The target is a bacterial TPM domain-containing protein: MLRLIKHFFSGKWRIRSLFPEASMLAIRDRIASSEKKHRGEIVFAVEPSLDPREIIAGKTPREKAVEAFSNLRVWDTEENNGVLIYLLLADNDIEILADRGVHRAAGPEFFERICREIEEAYRKGDFLNGTLSGIDSVSQKLEELYPRDGRVDRNELPDRPAVL

The starting design is a 75-residue minibinder: MSERERRRWRREKLAAIALAERRGDEEAFARIGEELLRAAEEGIVPLEDAIEVGFEVNRAYDRMMRAKEREARAQ

Structure prediction before any mutation:
Amino acid sequence: MLRLIKHFFSGKWRIRSLFPEASMLAIRDRIASSEKKHRGEIVFAVEPSLDPREIIAGKTPREKAVEAFSNLRVWDTEENNGVLIYLLLADNDIEILADRGVHRAAGPEFFERICREIEEAYRKGDFLNGTLSGIDSVSQKLEELYPRDGRVDRNELPDRPAVL
Amino acid sequence: MSERERRRWRREKLAAIALAERRGDEEAFARIGEELLRAAEEGIVPLEDAIEVGFEVNRAYDRMMRAKEREARAQ
Repeated sequence: MLRLIKHFFSGKWRIRSLFPEASMLAIRDRIASSEKKHRGEIVFAVEPSLDPREIIAGKTPREKAVEAFSNLRVWDTEENNGVLIYLLLADNDIEILADRGVHRAAGPEFFERICREIEEAYRKGDFLNGTLSGIDSVSQKLEELYPRDGRVDRNELPDRPAVL
Repeated sequence: MSERERRRWRREKLAAIALAERRGDEEAFARIGEELLRAAEEGIVPLEDAIEVGFEVNRAYDRMMRAKEREARAQ
């Protein structure tokens, strides 16, 4: 009931309100800058809400994040080192999905901690800096696992946040 | 809330939405949408009224953004 209300009233105008163009550009630039230090790919995606059928079916933010990972082709990197930071805005829920090797190497608590830190910033209304901090944390892990060692690496995925 | 007050509230919100759409005013949509979400969560208005207005907020916003995209492509 409360969830249905939050999802019904959470449209794309809300994304525009919380992530204005300046914030979208800042996020894009932070992702692009981080990728100069590692060979991985970071994608940030924001979905405003689920449709009513998904809510009635009890679809979870994690399930939607899995769909987004597939739809955005985050898996489509040469070294299987893509990481998705997914926001389901109506639920204020952050999910981080990475290719299995990255997820296993980082450990089970690492991404969960980042999600909680981003969500805490969001509860205080700090959407931009919370997102940037999460990107920085993921970037540091990718620098450890996939350091840029002088090889030229293509940017395989878009750096601008995806609005789903 | 009286039936007259409910009708007035709906008309005022729908008029504000129409104005925001005509002007391409994304910030106005944000203000209206946040007010509506709060009103629905707090029960300030009957939920059915909030839903009626909520459908229009989303539709009008989508129309506005599509129109801006069409205009940008024509240039």

The site lies near the target's N-terminus. One helical stretch carries L2, I5, K6, F8 and F9, and a short loop at S10 and G11 leads into another carrying K12, W13, R14, R16 and S17.

The binder meets it with helices 2 and 3. Its L36, L37 and A40, together with A50, surround target F9, while I51 and F55 lie against target F8. Binder E34, V57 and Y61 contact target W13, N58 hydrogen-bonds to it, and E26 forms a salt bridge with target R16. All structures and effects described here are computational predictions, and real binding may differ.

## Mutant 1: G33V

G33V is expected to be a much weaker binder than the starting design. Binder G33, in helix 2, only grazes target W13, and with valine there the complex can no longer be modelled with confidence. Glycine has no side chain, so it may leave room that the target needs.

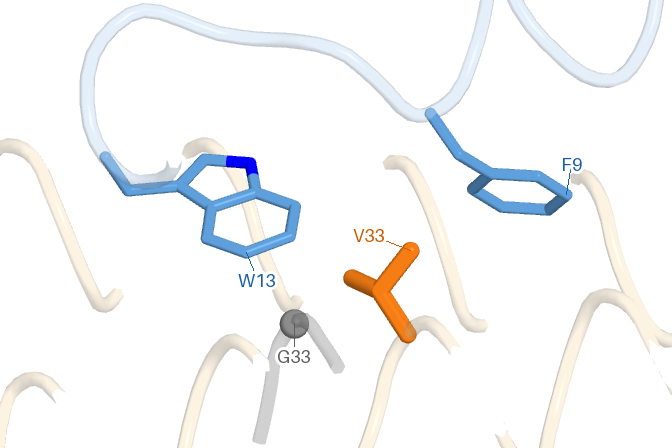
G33V near target F9 and W13, with the old side chain in gray, the new one in orange and target residues in blue. In every panel, a dashed line is a polar contact in that particular model; only those that persist from model to model count as bonds in the text.

## Mutant 2: F55L+V57W

F55L+V57W also gives a far weaker predicted binder. In the starting design these helix 3 positions rest on target F8 and W13 respectively, but the mutant has no reliable placement. Losing one aromatic ring or fitting in a larger one could be responsible.

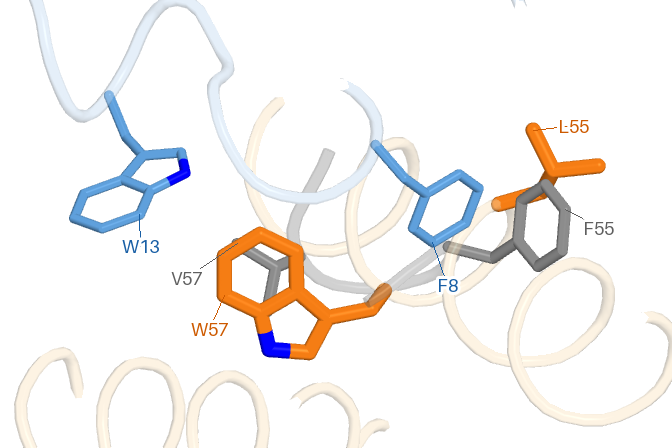
F55L+V57W with target F8 and W13.

## Mutant 3: V57I

Predicted binding is about the same with V57I, so the starting design stays. Binder V57 sits against target W13, whereas isoleucine only brushes it. The extra carbon apparently adds no useful packing.

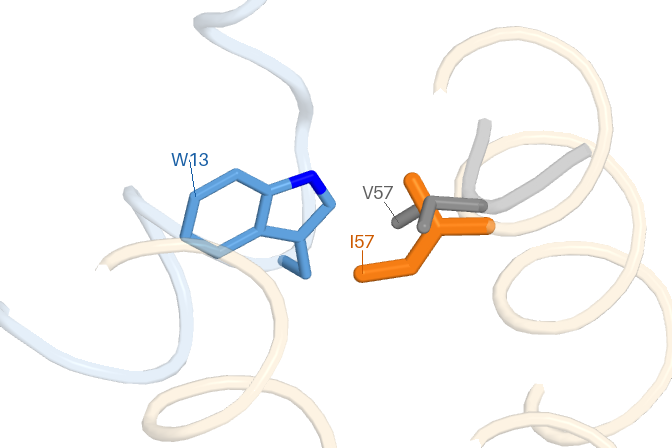
V57I beside target W13.

## Mutant 4: I51V

I51V is expected to be neither a stronger nor a weaker binder, and is not kept. Valine preserves this helix 3 position's contact with target F8, suggesting that a slightly smaller hydrophobic side chain is enough.

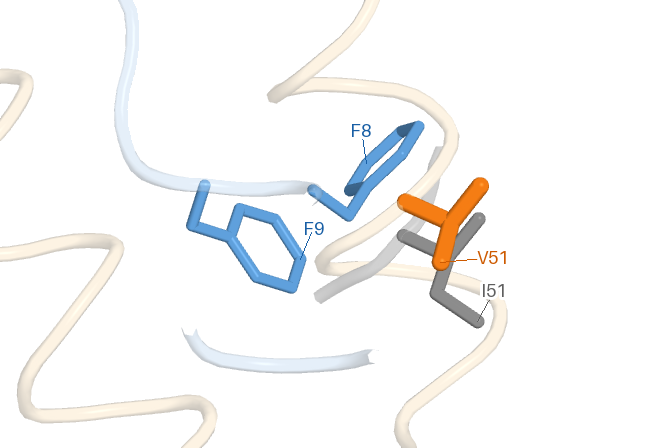
I51V with target F8 and F9.

## Mutant 5: E34T+G54Y+V57N

A much weaker binder is predicted for E34T+G54Y+V57N. Binder E34 and V57 both originally lean on target W13, and G54 lightly touches target F9. The mutant alters two partners of the tryptophan and adds a large ring nearby. With no dependable structure, these effects cannot be separated.

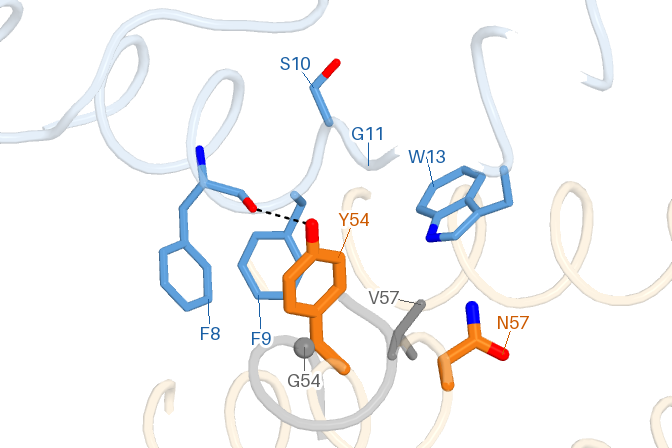
G54Y+V57N with target F8, F9, S10, G11 and W13.

## Mutant 6: F29A+G54Y+Y61G

F29A+G54Y+Y61G is likewise expected to bind far more weakly, and its position on the target is uncertain. Besides filling in position 54, it removes two binder rings: F29, which skims target W13, and Y61, which covers target K12 and W13. Glycine may also loosen helix 3, but no single mutation can be blamed.

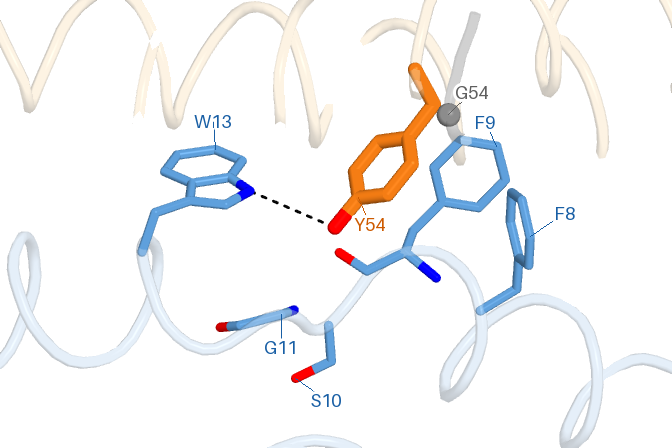
G54Y near target F8, F9, S10, G11 and W13.

## Mutant 7: F29K+A30G+E41P

With F29K+A30G+E41P, predicted binding drops sharply, leaving the starting design as the best so far. All three helix 2 residues originally make only glancing contacts: F29 with target W13, A30 with W13 and S17, and E41 with K6. No trustworthy complex emerges. Since proline and glycine both tend to destabilize helices, the damage may be to the binder's own shape.

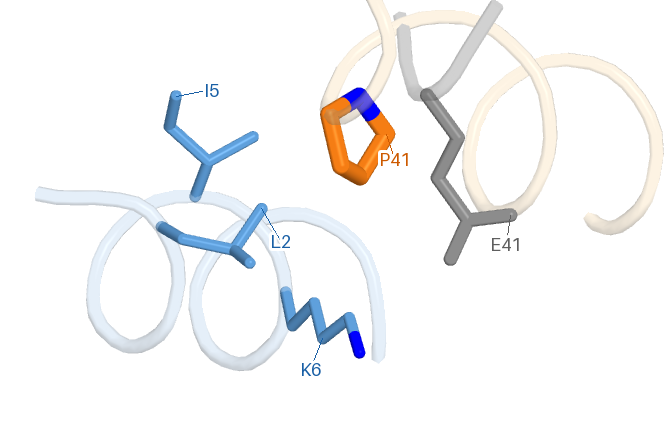
E41P with target L2, I5 and K6.

## Mutant 8: N58E+Y61F

N58E+Y61F is expected to be a stronger binder and becomes the best design so far. Binder E58 retains the hydrogen bond to target W13, while F61 keeps the tyrosine's contacts with target K12 and W13 and also reaches R16. Binder M65 now lies against that arginine too, though E26 stops packing against it.

Better coverage of R16 may help, as may a negative charge near this positively charged site. The two mutations go forward together.

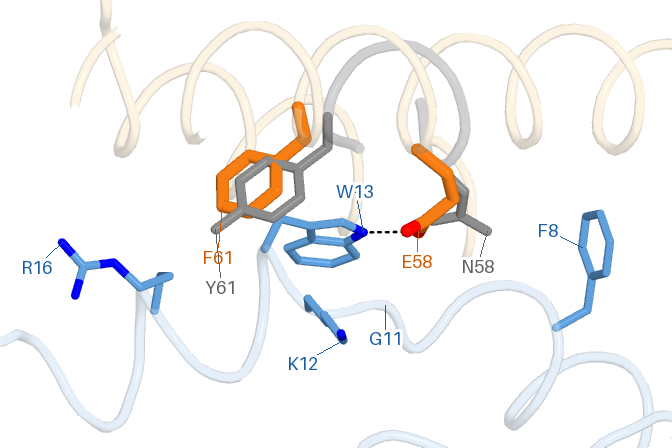
N58E+Y61F with target F8, G11, K12, W13 and R16.

## Mutant 9: G54Y

Adding G54Y alone strengthens predicted binding, and the mutation is kept. Glycine at this helix 3 position hardly reaches target F8 and F9. Tyrosine nestles against both and against W13, and hydrogen-bonds to W13 and the backbone of target G11. Binder L47 gains contact with target F9, while E58 gives up its hydrogen bond to W13.

The ring seems to fill a gap among the target's aromatic side chains. Its poor showing in mutants 5 and 6 probably reflects the accompanying mutations or the earlier background.

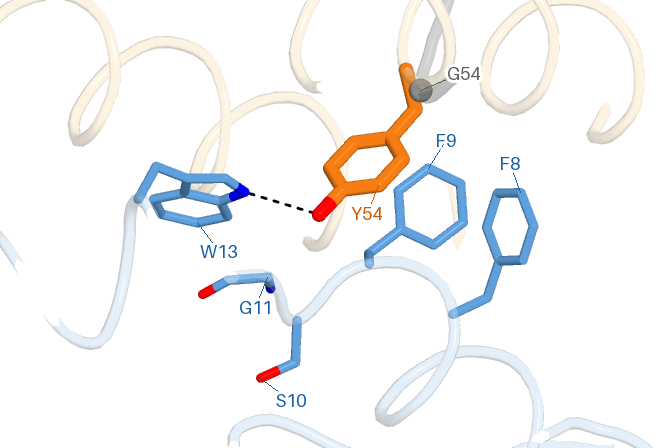
G54Y with target F8, F9, S10, G11 and W13.

## Mutant 10: A50I+E58Y

A50I+E58Y is predicted to be a much weaker binder than the best design so far. Binder A50 sits against target F9, and E58 now just skirts target G11 and W13. Enlarging both could crowd binder Y54, which lies between them on helix 3, although the mutant's structure is too uncertain to confirm this.

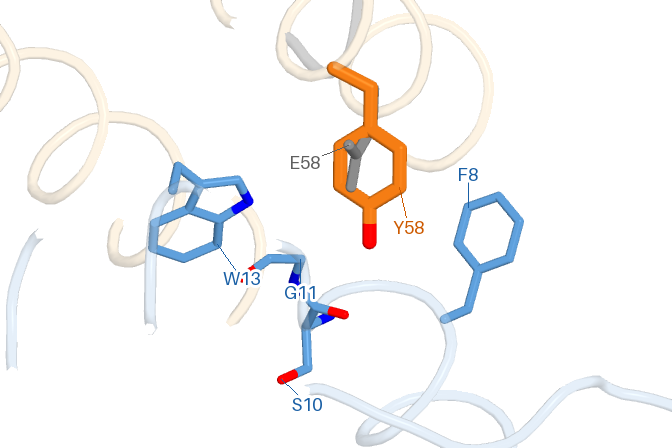
E58Y, with the mutant laid onto the earlier design's pose, near target F8, S10, G11 and W13.

## Mutant 11: E52R

E52R leaves expected binding essentially unchanged and is not carried forward. Neither glutamate nor arginine makes a consistent target contact from this helix 3 position, which probably explains why reversing the charge matters so little.

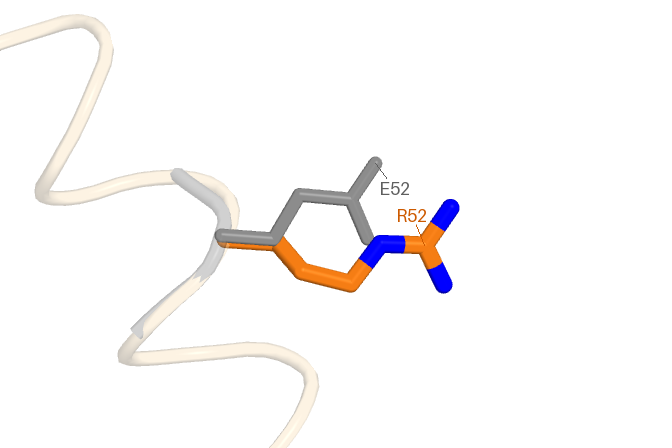
E52R, with no target residue close enough to be drawn.

## Mutant 12: A40P

A40P yields a weaker predicted binder. Alanine in helix 2 rests on target F9, but proline holds no lasting contact. Binder E34 also loses its packing with target W13, and E41 loses both its contact with target L2 and its salt bridge to K6.

This spread of losses suggests that proline disturbs the helix. New contacts from binder L47 to target I5, and from Y54 to the F9 backbone, apparently do not compensate.

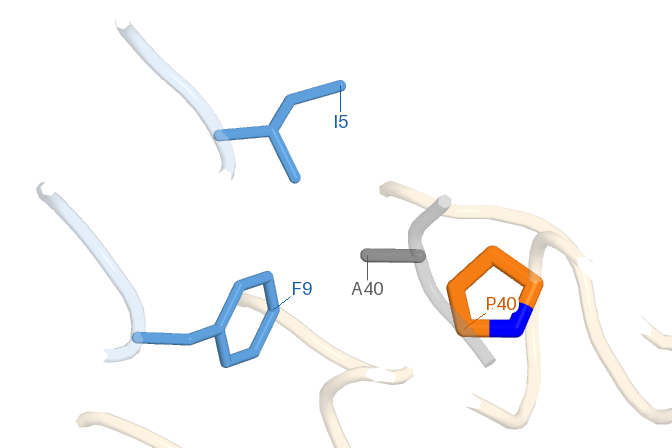
A40P beside target I5 and F9.

## Mutant 13: Y54L+E58Q+M65H

Y54L+E58Q+M65H is expected to be a far weaker binder, with no convincing arrangement on the target. Leucine lacks the ring and hydroxyl that binder Y54 presents to target F8, F9, G11 and W13, a plausible cause. However, M65H also changes a partner of target R16 and E58Q removes a charge, so the blame may be shared.

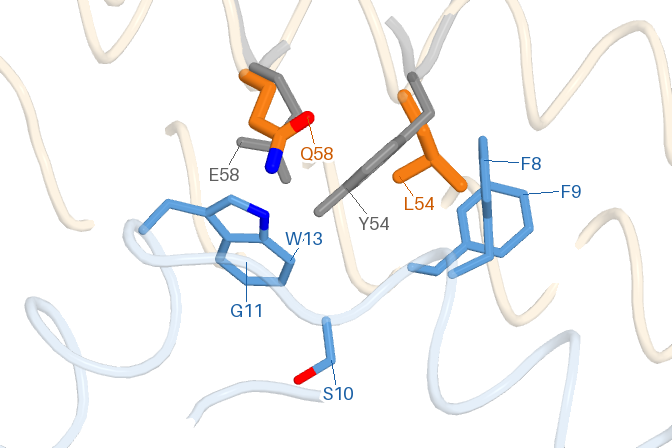
Y54L+E58Q, with the mutant laid onto the earlier design's pose, near target F8, F9, G11 and W13.

## Mutant 14: I51L+E58D+Q75R

Predicted binding is much weaker for I51L+E58D+Q75R. Binder L51 keeps contact with target F8 and adds F9, the shorter D58 still grazes target G11 but no longer W13, and the binder's terminal residue 75 has no stable contact either way. These modest shifts do not explain so large a drop.

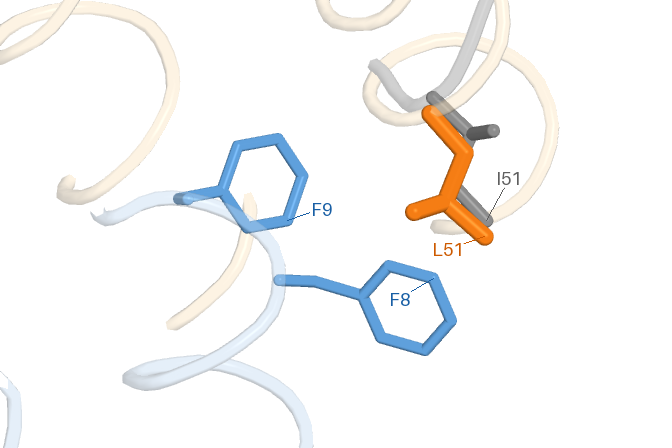
I51L with target F8 and F9.

## Mutant 15: A30G+E41V+V57F

A30G+E41V+V57F is expected to be a stronger binder, and all three mutations join the best design so far. Binder F57 presses on target W13, which valine was by now only brushing. V41 keeps the contact with target L2 but gives up the salt bridge to K6, and G30 stays at the fringe of target W13 and S17. Binder L47 takes over from L37 against target I5, and I51 gains target F9.

Improved hydrophobic packing is a reasonable explanation, though no one mutation can take the credit.

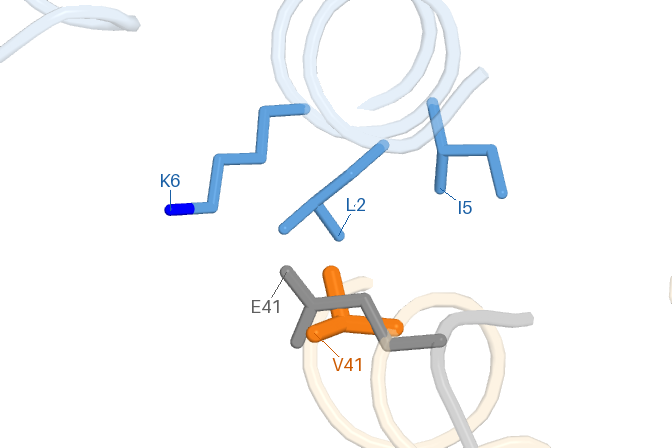
E41V with target L2, I5 and K6.

## Mutant 16: L37S+Y54F+F61Y

L37S+Y54F+F61Y comes out about level in predicted binding and is not adopted. Binder S37 still meets target F9. F54 retains the packing with target F8, F9 and W13 without tyrosine's hydrogen bonds, and Y61 holds W13 but loses R16. Elsewhere, binder E34 and V41 gain packing with target R14 and K6 respectively, while L47 and I51 lose it with F9.

The ring at 54 may therefore matter more than its hydroxyl, although the other changes could mask a cost.

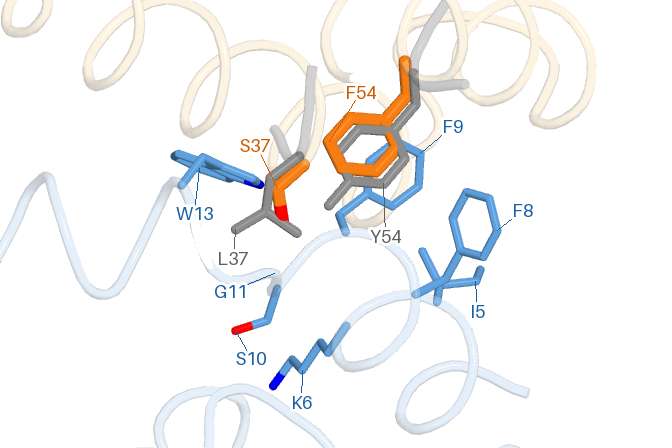
L37S+Y54F with target I5, K6, F8, F9, G11 and W13.

## Mutant 17: V41I

V41I is expected to bind about as well as the best design so far, so valine stays. Isoleucine keeps the contact with target L2 and extends to K6, but extra packing at this end of the site seems to add little.

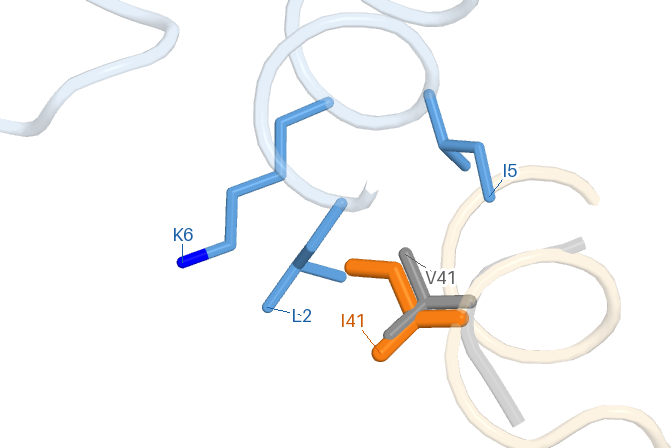
V41I near target L2, I5 and K6.

## Mutant 18: G33R

G33R makes for a much weaker predicted binder. Where glycine scarcely met target W13, arginine lies against W13 and R14 and hydrogen-bonds to the F9 backbone. It also places a positive charge beside target R14. Binder E34 loses its salt bridge to R14 and its packing with W13, and E26 loses its salt bridge to target R16.

Crowding and repulsion probably outweigh the gains, which include binder L37 reaching target I5 and K6, and E69 pairing with R16. Crowding would also fit the result for G33V.

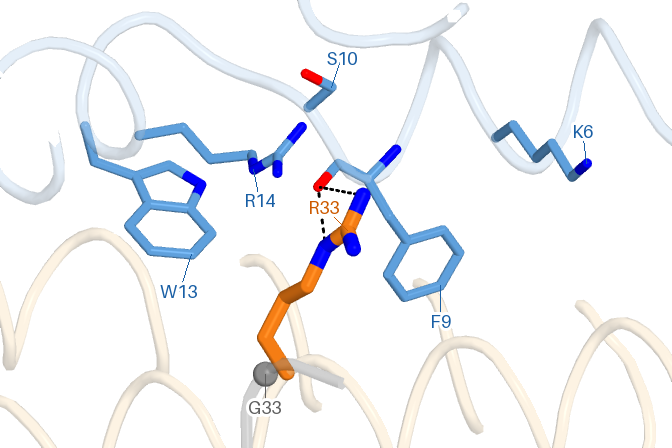
G33R, with the old binder laid onto the new pose, near target K6, F9, S10, W13 and R14.

## What the predictions favor

The best design overall is mutant 15: MSERERRRWRREKLAAIALAERRGDEEAFGRIGEELLRAAVEGIVPLEDAIEVYFEFERAFDRMMRAKEREARAQ

It carries A30G+E41V+G54Y+V57F+N58E+Y61F, has a confidently modelled interface and is expected to be a much stronger binder than the starting design.

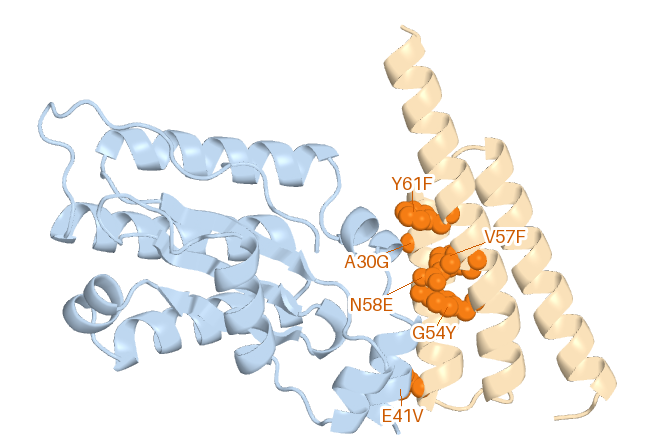
The whole final complex, with the target in pale blue, the binder in pale orange and side chains that differ from the start as orange spheres.

The predictions favor a hydrophobic surface fitted around target F8, F9 and W13. At its center is an aromatic ring at binder position 54, where tyrosine gives the only gain traced to a single mutation. Binder L36, L37, A40, L47, A50 and I51 enclose target F9, with I51 and F55 covering F8, and the rings at 57 and 61 meeting W13. At the edges, valine or isoleucine at binder position 41 suits target L2, binder F61 and M65 lie along target R16, and the acidic E26 and E34 pair with target R16 and R14 respectively.

The predictions also favor keeping glycine at binder position 33 and avoiding proline in helix 2. Less certainly, they argue against positive charge beside target R14 and against enlarging binder positions 50 and 58 together, on either side of the central ring.